A protein surface made of a strand edge and an adjoining loop poses a double chemical problem: backbone groups need hydrogen-bond partners, while a mixture of greasy and charged side chains needs compatible neighbors. The target here was a YecR family lipoprotein from Enterobacter hormaechei, and the binder was a 73-residue miniprotein. All structures and binding changes below were predictions from computation, not laboratory observations.

Target sequence: MKKFLMISVTLTVLSGCATPPPLGTIQASKADGVVTVGYLLDGSQPSYFKGDFKEAEAKATKICKSWGYKSASSIDGDLVRTDCRDASMFAGCLIGQQSRIYQCEN

Starting binder sequence: PHHYNPSRELMVRMRREAERFFAAAVAEDPGLAGDAADFLAGLDPDNLEAFNERFSFMEEHHDEFMERRERLQ

Co-folded model of the target and the binder:
Amino acid sequence: MKKFLMISVTLTVLSGCATPPPLGTIQASKADGVVTVGYLLDGSQPSYFKGDFKEAEAKATKICKSWGYKSASSIDGDLVRTDCRDASMFAGCLIGQQSRIYQCEN
Amino acid sequence: PHHYNPSRELMVRMRREAERFFAAAVAEDPGLAGDAADFLAGLDPDNLEAFNERFSFMEEHHDEFMERRERLQ
Repeated sequence: MKKFLMISVTLTVLSGCATPPPLGTIQASKADGVVTVGYLLDGSQPSYFKGDFKEAEAKATKICKSWGYKSASSIDGDLVRTDCRDASMFAGCLIGQQSRIYQCEN
Repeated sequence: PHHYNPSRELMVRMRREAERFFAAAVAEDPGLAGDAADFLAGLDPDNLEAFNERFSFMEEHHDEFMERRERLQ
């Protein structure tokens, strides 16, 4: 792949073209003690969209505490799961979700 | 780090998309044939880890791949 990778400096000043959707709760199961936090991908996002997950643990923790648990921990560390129902090699995941899964803990 | 979970059918479509691109790239520059074949071998619907490595590589170098794709059209 090194031969394909000629460095091309393309000025891309499209920041601010779209406001990324906020981090949300995709699924919450009190019975399982699991909170899935992330972004729904609906095709409106730019190519290779990567959502910000800085607030994810805090959001999951708040929900876990509302159920009587003490805290939340990610089951895969910093890993973001990107489940794609539609994608392109040249645009990334188009339809689906990006998420982290949190386990509530005592 | 992201872990991509496309369906098997989607992975097949994505591999075909890449095959068309690399066929045109190799036609323009035959010296790329080995690298193209190695890349495409990893777009295996039965090897999600290898598929993720290739998809992440395309993502990381997106602008370069898009520039070449536009020239080859």

In the starting model, a short binder strand paired with the target's strand from Val80 to Cys84. The binder's first helix ran past target Asp86 to Phe90, and its third helix met target Tyr48, Lys50, Met89 and Phe90. The binder also touched the target's N-terminal segment. Every mutation was made in the binder, on the best design so far.

The first candidate was His3→Asn/Arg13→Gln, and predicted binding was diminished. Asn3 kept the histidine's backbone hydrogen bonds to target Val80 and Thr82 and its contact with Leu79. Gln13, being neutral, lost the arginine's salt bridge to target Asp86. That loss was the likelier cause, although the mutations were not tested separately.

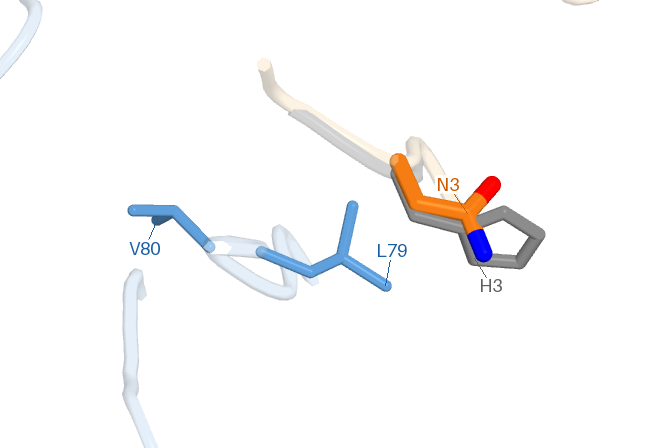
His3→Asn near target Leu79 and Val80, with the old side chain in gray, the new one in orange and target residues in blue. In every panel, a dashed line is a polar contact in that particular model; some don't hold up in repeat predictions, and the text doesn't count them.

Given Arg69→Trp, predicted binding dropped. In the third helix, the arginine had lain against target Phe90, whereas tryptophan made no lasting contact. Binder His62 also lost its hydrogen bond to the Phe90 backbone. A flexible chain apparently fitted here better than a rigid ring system.

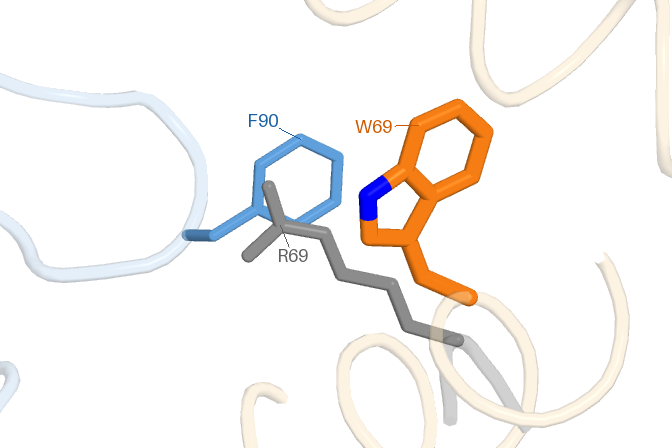
Arg69→Trp beside target Phe90.

Computed affinity after Ala23→Glu stood about level with that of the starting design. Neither side chain at this first-helix position engaged the target. Some binder contacts with target Met1 and Lys3 disappeared, an early suggestion that they mattered little.

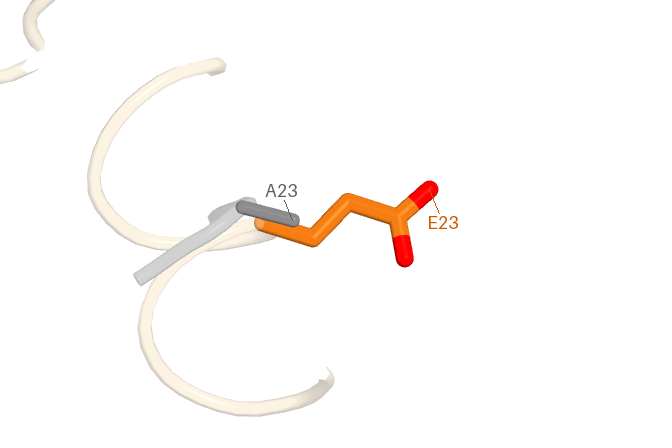
Ala23→Glu, with no target residue close enough to be drawn.

With Leu10→Asp/His62→Phe, the binder was predicted to hold the target more loosely. Leu10, in the first helix, had covered target Cys84, Asp86 and Ala87. Aspartate gained a hydrogen bond to the Asp86 backbone but put two negative charges close together. In the third helix, Phe62 kept contact with target Tyr48 and added Ser47, yet could not replace the histidine's hydrogen bond to the Phe90 backbone. Either mutation could have been costly.

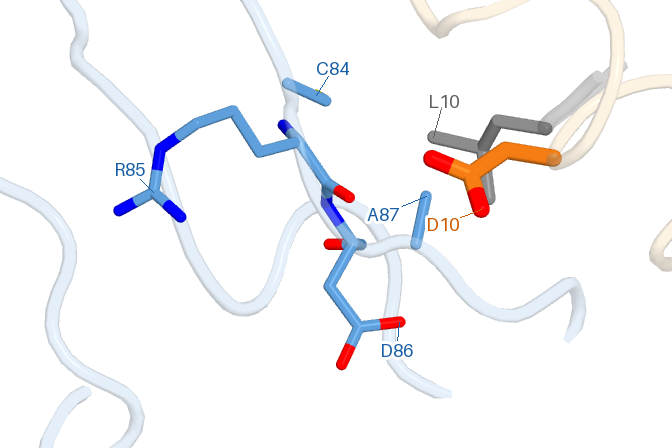
Leu10→Asp near target Cys84, Arg85, Asp86 and Ala87.

Between the best design so far and the Leu32→Glu candidate, neither was clearly the better predicted binder. The leucine, in the second helix, had rested against target Lys3 and Phe4. Glutamate gave up both contacts, again suggesting that the target's N-terminus contributed little.

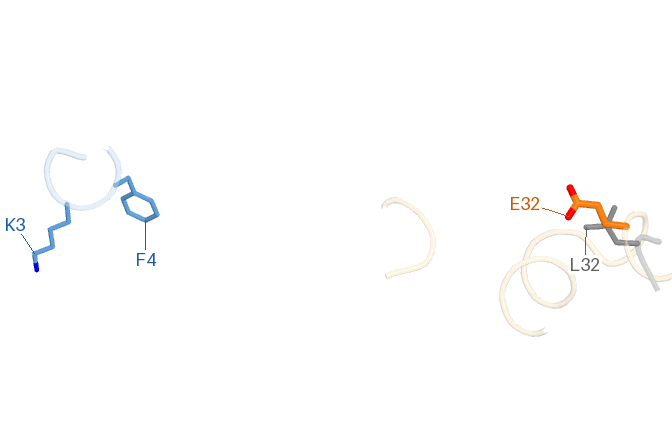
Leu32→Glu near target Lys3 and Phe4.

Next came Glu17→Leu, which greatly diminished predicted binding. From the first helix, the glutamate had hydrogen-bonded to target Ser88 and the Met89 backbone while touching Phe90. Leucine cannot accept such bonds, which plausibly explained the damage. The candidate could not be placed reliably on the target, so its own contacts were unknown.

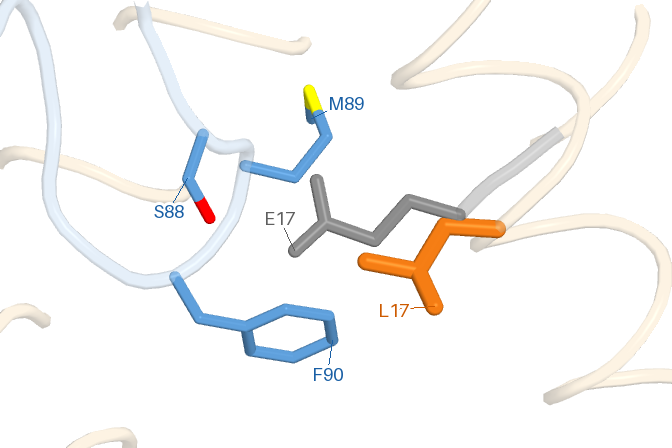
Glu17→Leu, laid onto the earlier design's pose, near target Ser88, Met89 and Phe90.

Given Met14→Arg/Phe21→Ile, predicted binding dropped sharply, and again no trustworthy arrangement emerged. Along the first helix, Met14 had contacted target Ala87 and Met89, and Phe21 had met Phe90. Arginine would bring a charge to a nonpolar patch, while isoleucine would shorten the reach toward Phe90. The blame could not be divided between them.

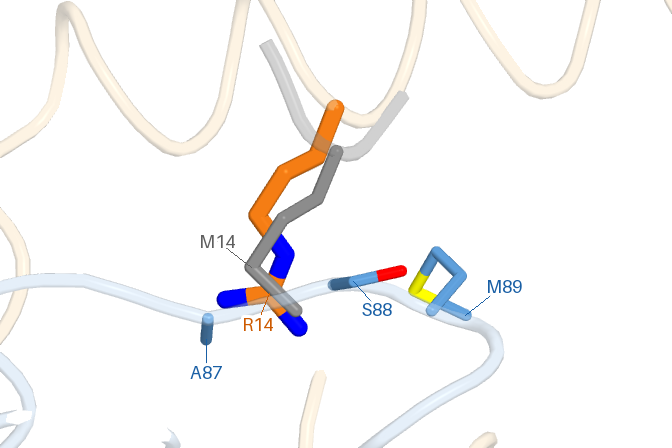
Met14→Arg, laid onto the earlier design's pose, near target Ala87, Ser88 and Met89.

Computed affinity after Glu67→Ser/Arg68→Glu stayed about where it had been. In the third helix, Ser67 lost the glutamate's hydrogen bond to target Ser8. Position 68 went from grazing target Lys3 and Phe4 to grazing Ile7 and Ser8. These peripheral contacts seemed too slight for even a charge reversal to matter.

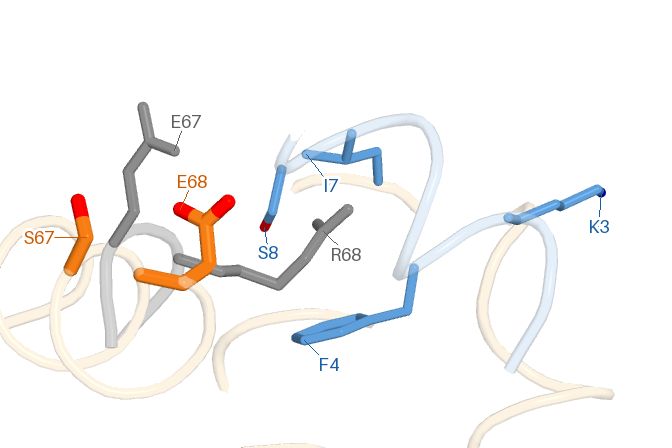
Glu67→Ser/Arg68→Glu near target Lys3, Phe4, Ile7 and Ser8.

With Pro1→Trp, the binder was predicted to bind much as before. Tryptophan lost the proline's contact with target Asp78 but kept Leu79 and the backbone hydrogen bond to Val80. Extra bulk at the tip of the chain found no additional partner.

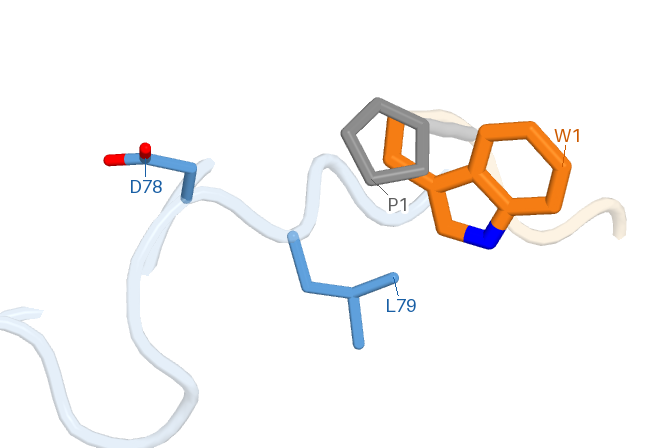
Pro1→Trp near target Asp78 and Leu79.

Of the best design so far and the Leu10→Phe candidate, the former was by far the better predicted binder. Phenylalanine retained only target Ala87, losing Cys84 and Asp86, and neighboring contacts rearranged, with binder Met14 leaving Ala87. Together with the aspartate candidate, this suggested that position 10 needed leucine's shape as well as its nonpolar character.

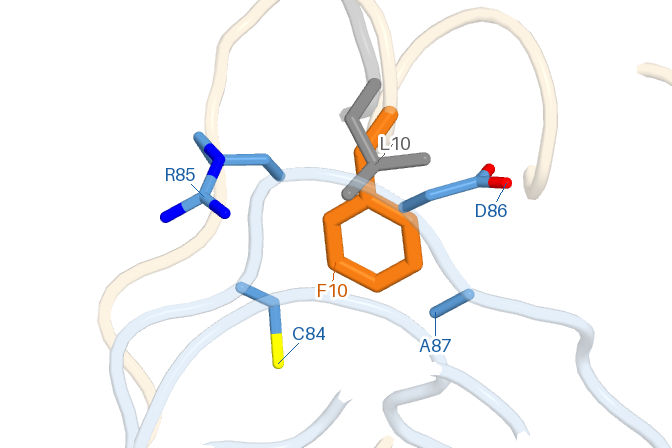
Leu10→Phe near target Cys84, Arg85, Asp86 and Ala87.

The next candidate, His2→Gln/His3→Gln, enhanced predicted binding and became the best design so far. In the binder's strand, Gln2 kept the contact with target Val80 and the hydrogen bond to Thr82 but left Lys50. Gln3 preserved the backbone pairing and left Leu79. These changes did not readily explain the gain. Later models showed Gln3 hydrogen-bonding to target Arg81, but neither glutamine could be credited alone.

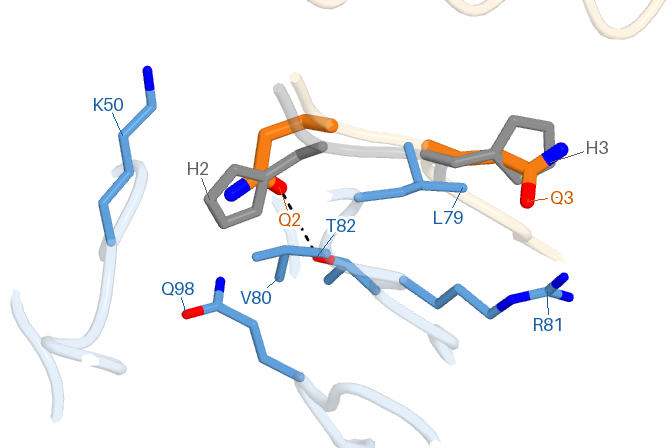
His2→Gln/His3→Gln near target Lys50, Leu79, Val80, Arg81 and Thr82.

Given Ala18→Met, predicted binding rose, and this mutation was carried forward too. The small alanine in the first helix had only brushed target Met89. Methionine reached both Met89 and Phe90, so its long, flexible side chain probably filled spare room against this nonpolar pair.

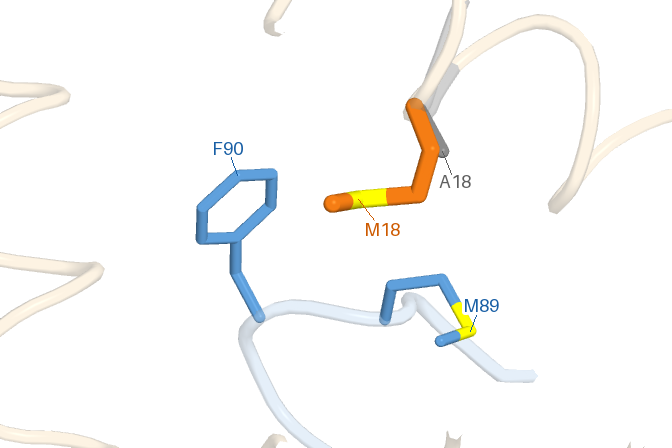
Ala18→Met beside target Met89 and Phe90.

Computed affinity after Met66→Val was about level with that of the best design so far, which kept its methionine. In the third helix, the shorter valine only skimmed target Phe90, where methionine had made full contact. New contacts from binder Glu17 to target Met89 and binder His62 to target Ser47 may have compensated.

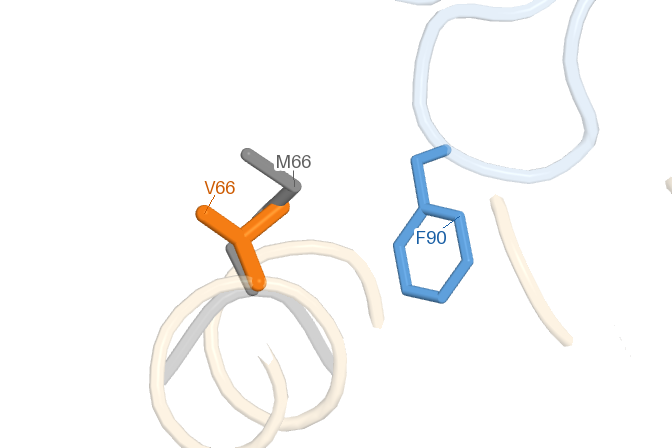
Met66→Val beside target Phe90.

With Phe55→Gln, the binder was predicted to bind about as before, and the mutation was not kept. The third-helix phenylalanine had touched target Tyr48, Met89 and Gly92, while glutamine retained only Met89. Binder Tyr4 and Met58 picked up Tyr48, perhaps offsetting the loss. Glu17 also lost its hydrogen bond to target Ser88, suggesting that this particular bond was dispensable here.

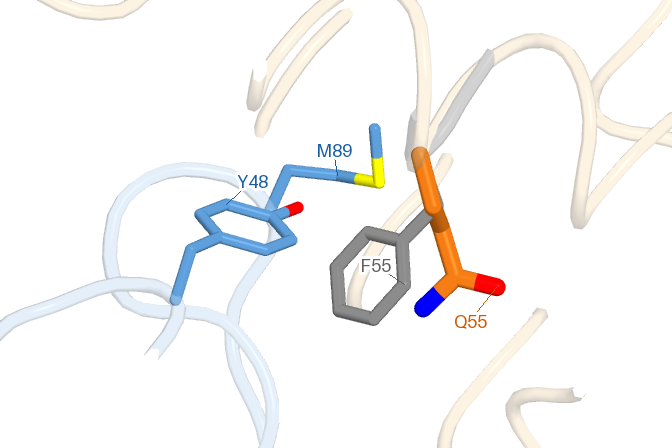
Phe55→Gln near target Tyr48 and Met89, with the old binder laid onto the new pose.

Between the best design so far and the Gln3→Val candidate, the prediction favored neither, so glutamine stayed. Valine traded the hydrogen bond to target Arg81 for nonpolar contact with Leu79 and Arg81. The backbone bonds to Val80 and Thr82 survived, as they had with every residue tried at this position.

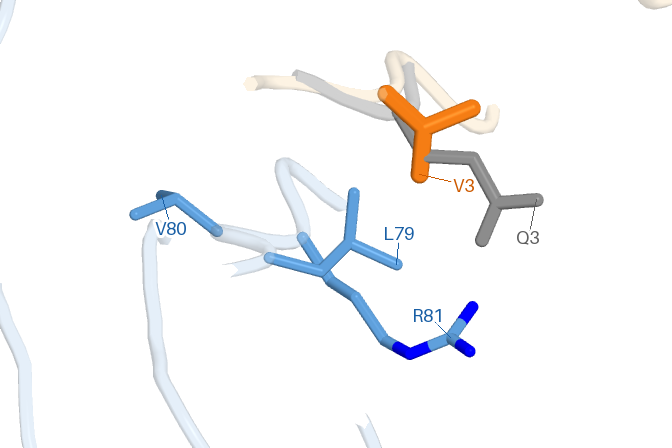
Gln3→Val near target Leu79, Val80 and Arg81.

Then came Pro6→Phe, which enhanced predicted binding and was kept. In the loop between the binder's strand and first helix, proline had scarcely reached target Cys84. Phenylalanine lay against both Cys84 and Ala87, probably extending the nonpolar cover provided by Leu10. An aromatic ring thus suited this patch when presented from position 6, though it had fared poorly from position 10.

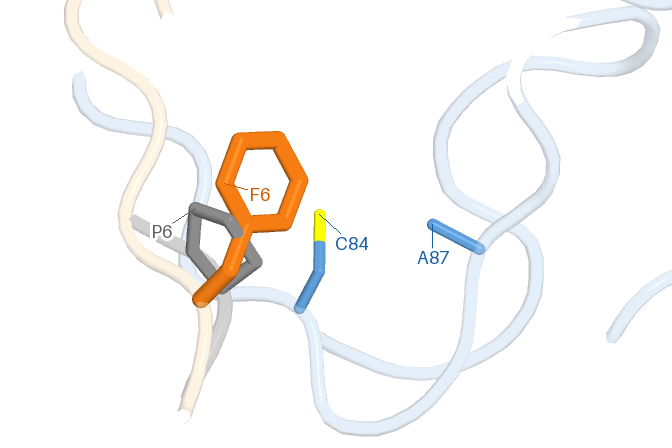
Pro6→Phe beside target Cys84 and Ala87.

The best design overall carried His2→Gln/His3→Gln/Pro6→Phe/Ala18→Met. It was predicted to bind far better than the start, through a confidently modelled interface that no longer included the target's N-terminal segment.

Final binder sequence: PQQYNFSRELMVRMRREMERFFAAAVAEDPGLAGDAADFLAGLDPDNLEAFNERFSFMEEHHDEFMERRERLQ

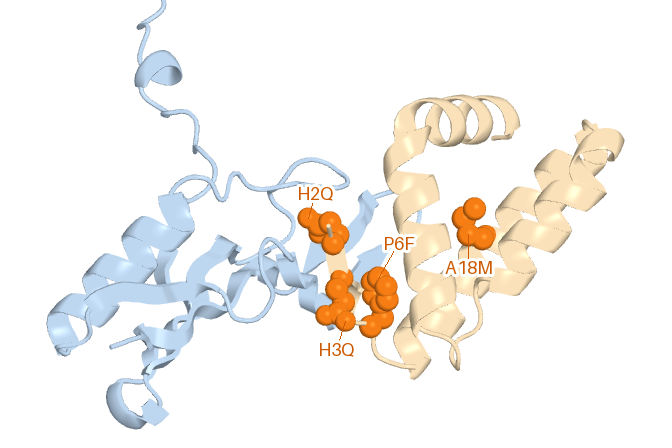
The final complex, with the target in pale blue, the binder in pale orange and side chains that differ from the start as orange spheres.

Taken together, the predictions favored a binder that paired its backbone with target Val80, Thr82 and Cys84, with glutamines at binder positions 2 and 3, though valine also served at 3. They favored nonpolar cover from Phe6 and Leu10 over target Cys84 and Ala87, and from Met18 over target Met89 and Phe90, probably supported by Met14 and Phe21. Binder Glu17 appeared necessary as a hydrogen-bond acceptor for that loop, and Arg69 suited target Phe90. With less certainty, they favored Arg13 opposite target Asp86 and His62 at the Phe90 backbone.

The changes to avoid were leucine at binder position 17, phenylalanine at 10, tryptophan at 69 and, probably, charges at 10 or 14. Binder positions 1, 23, 32, 55 and 66 to 68 tolerated the mutations tried, and contacts with the target's N-terminus brought little predicted benefit.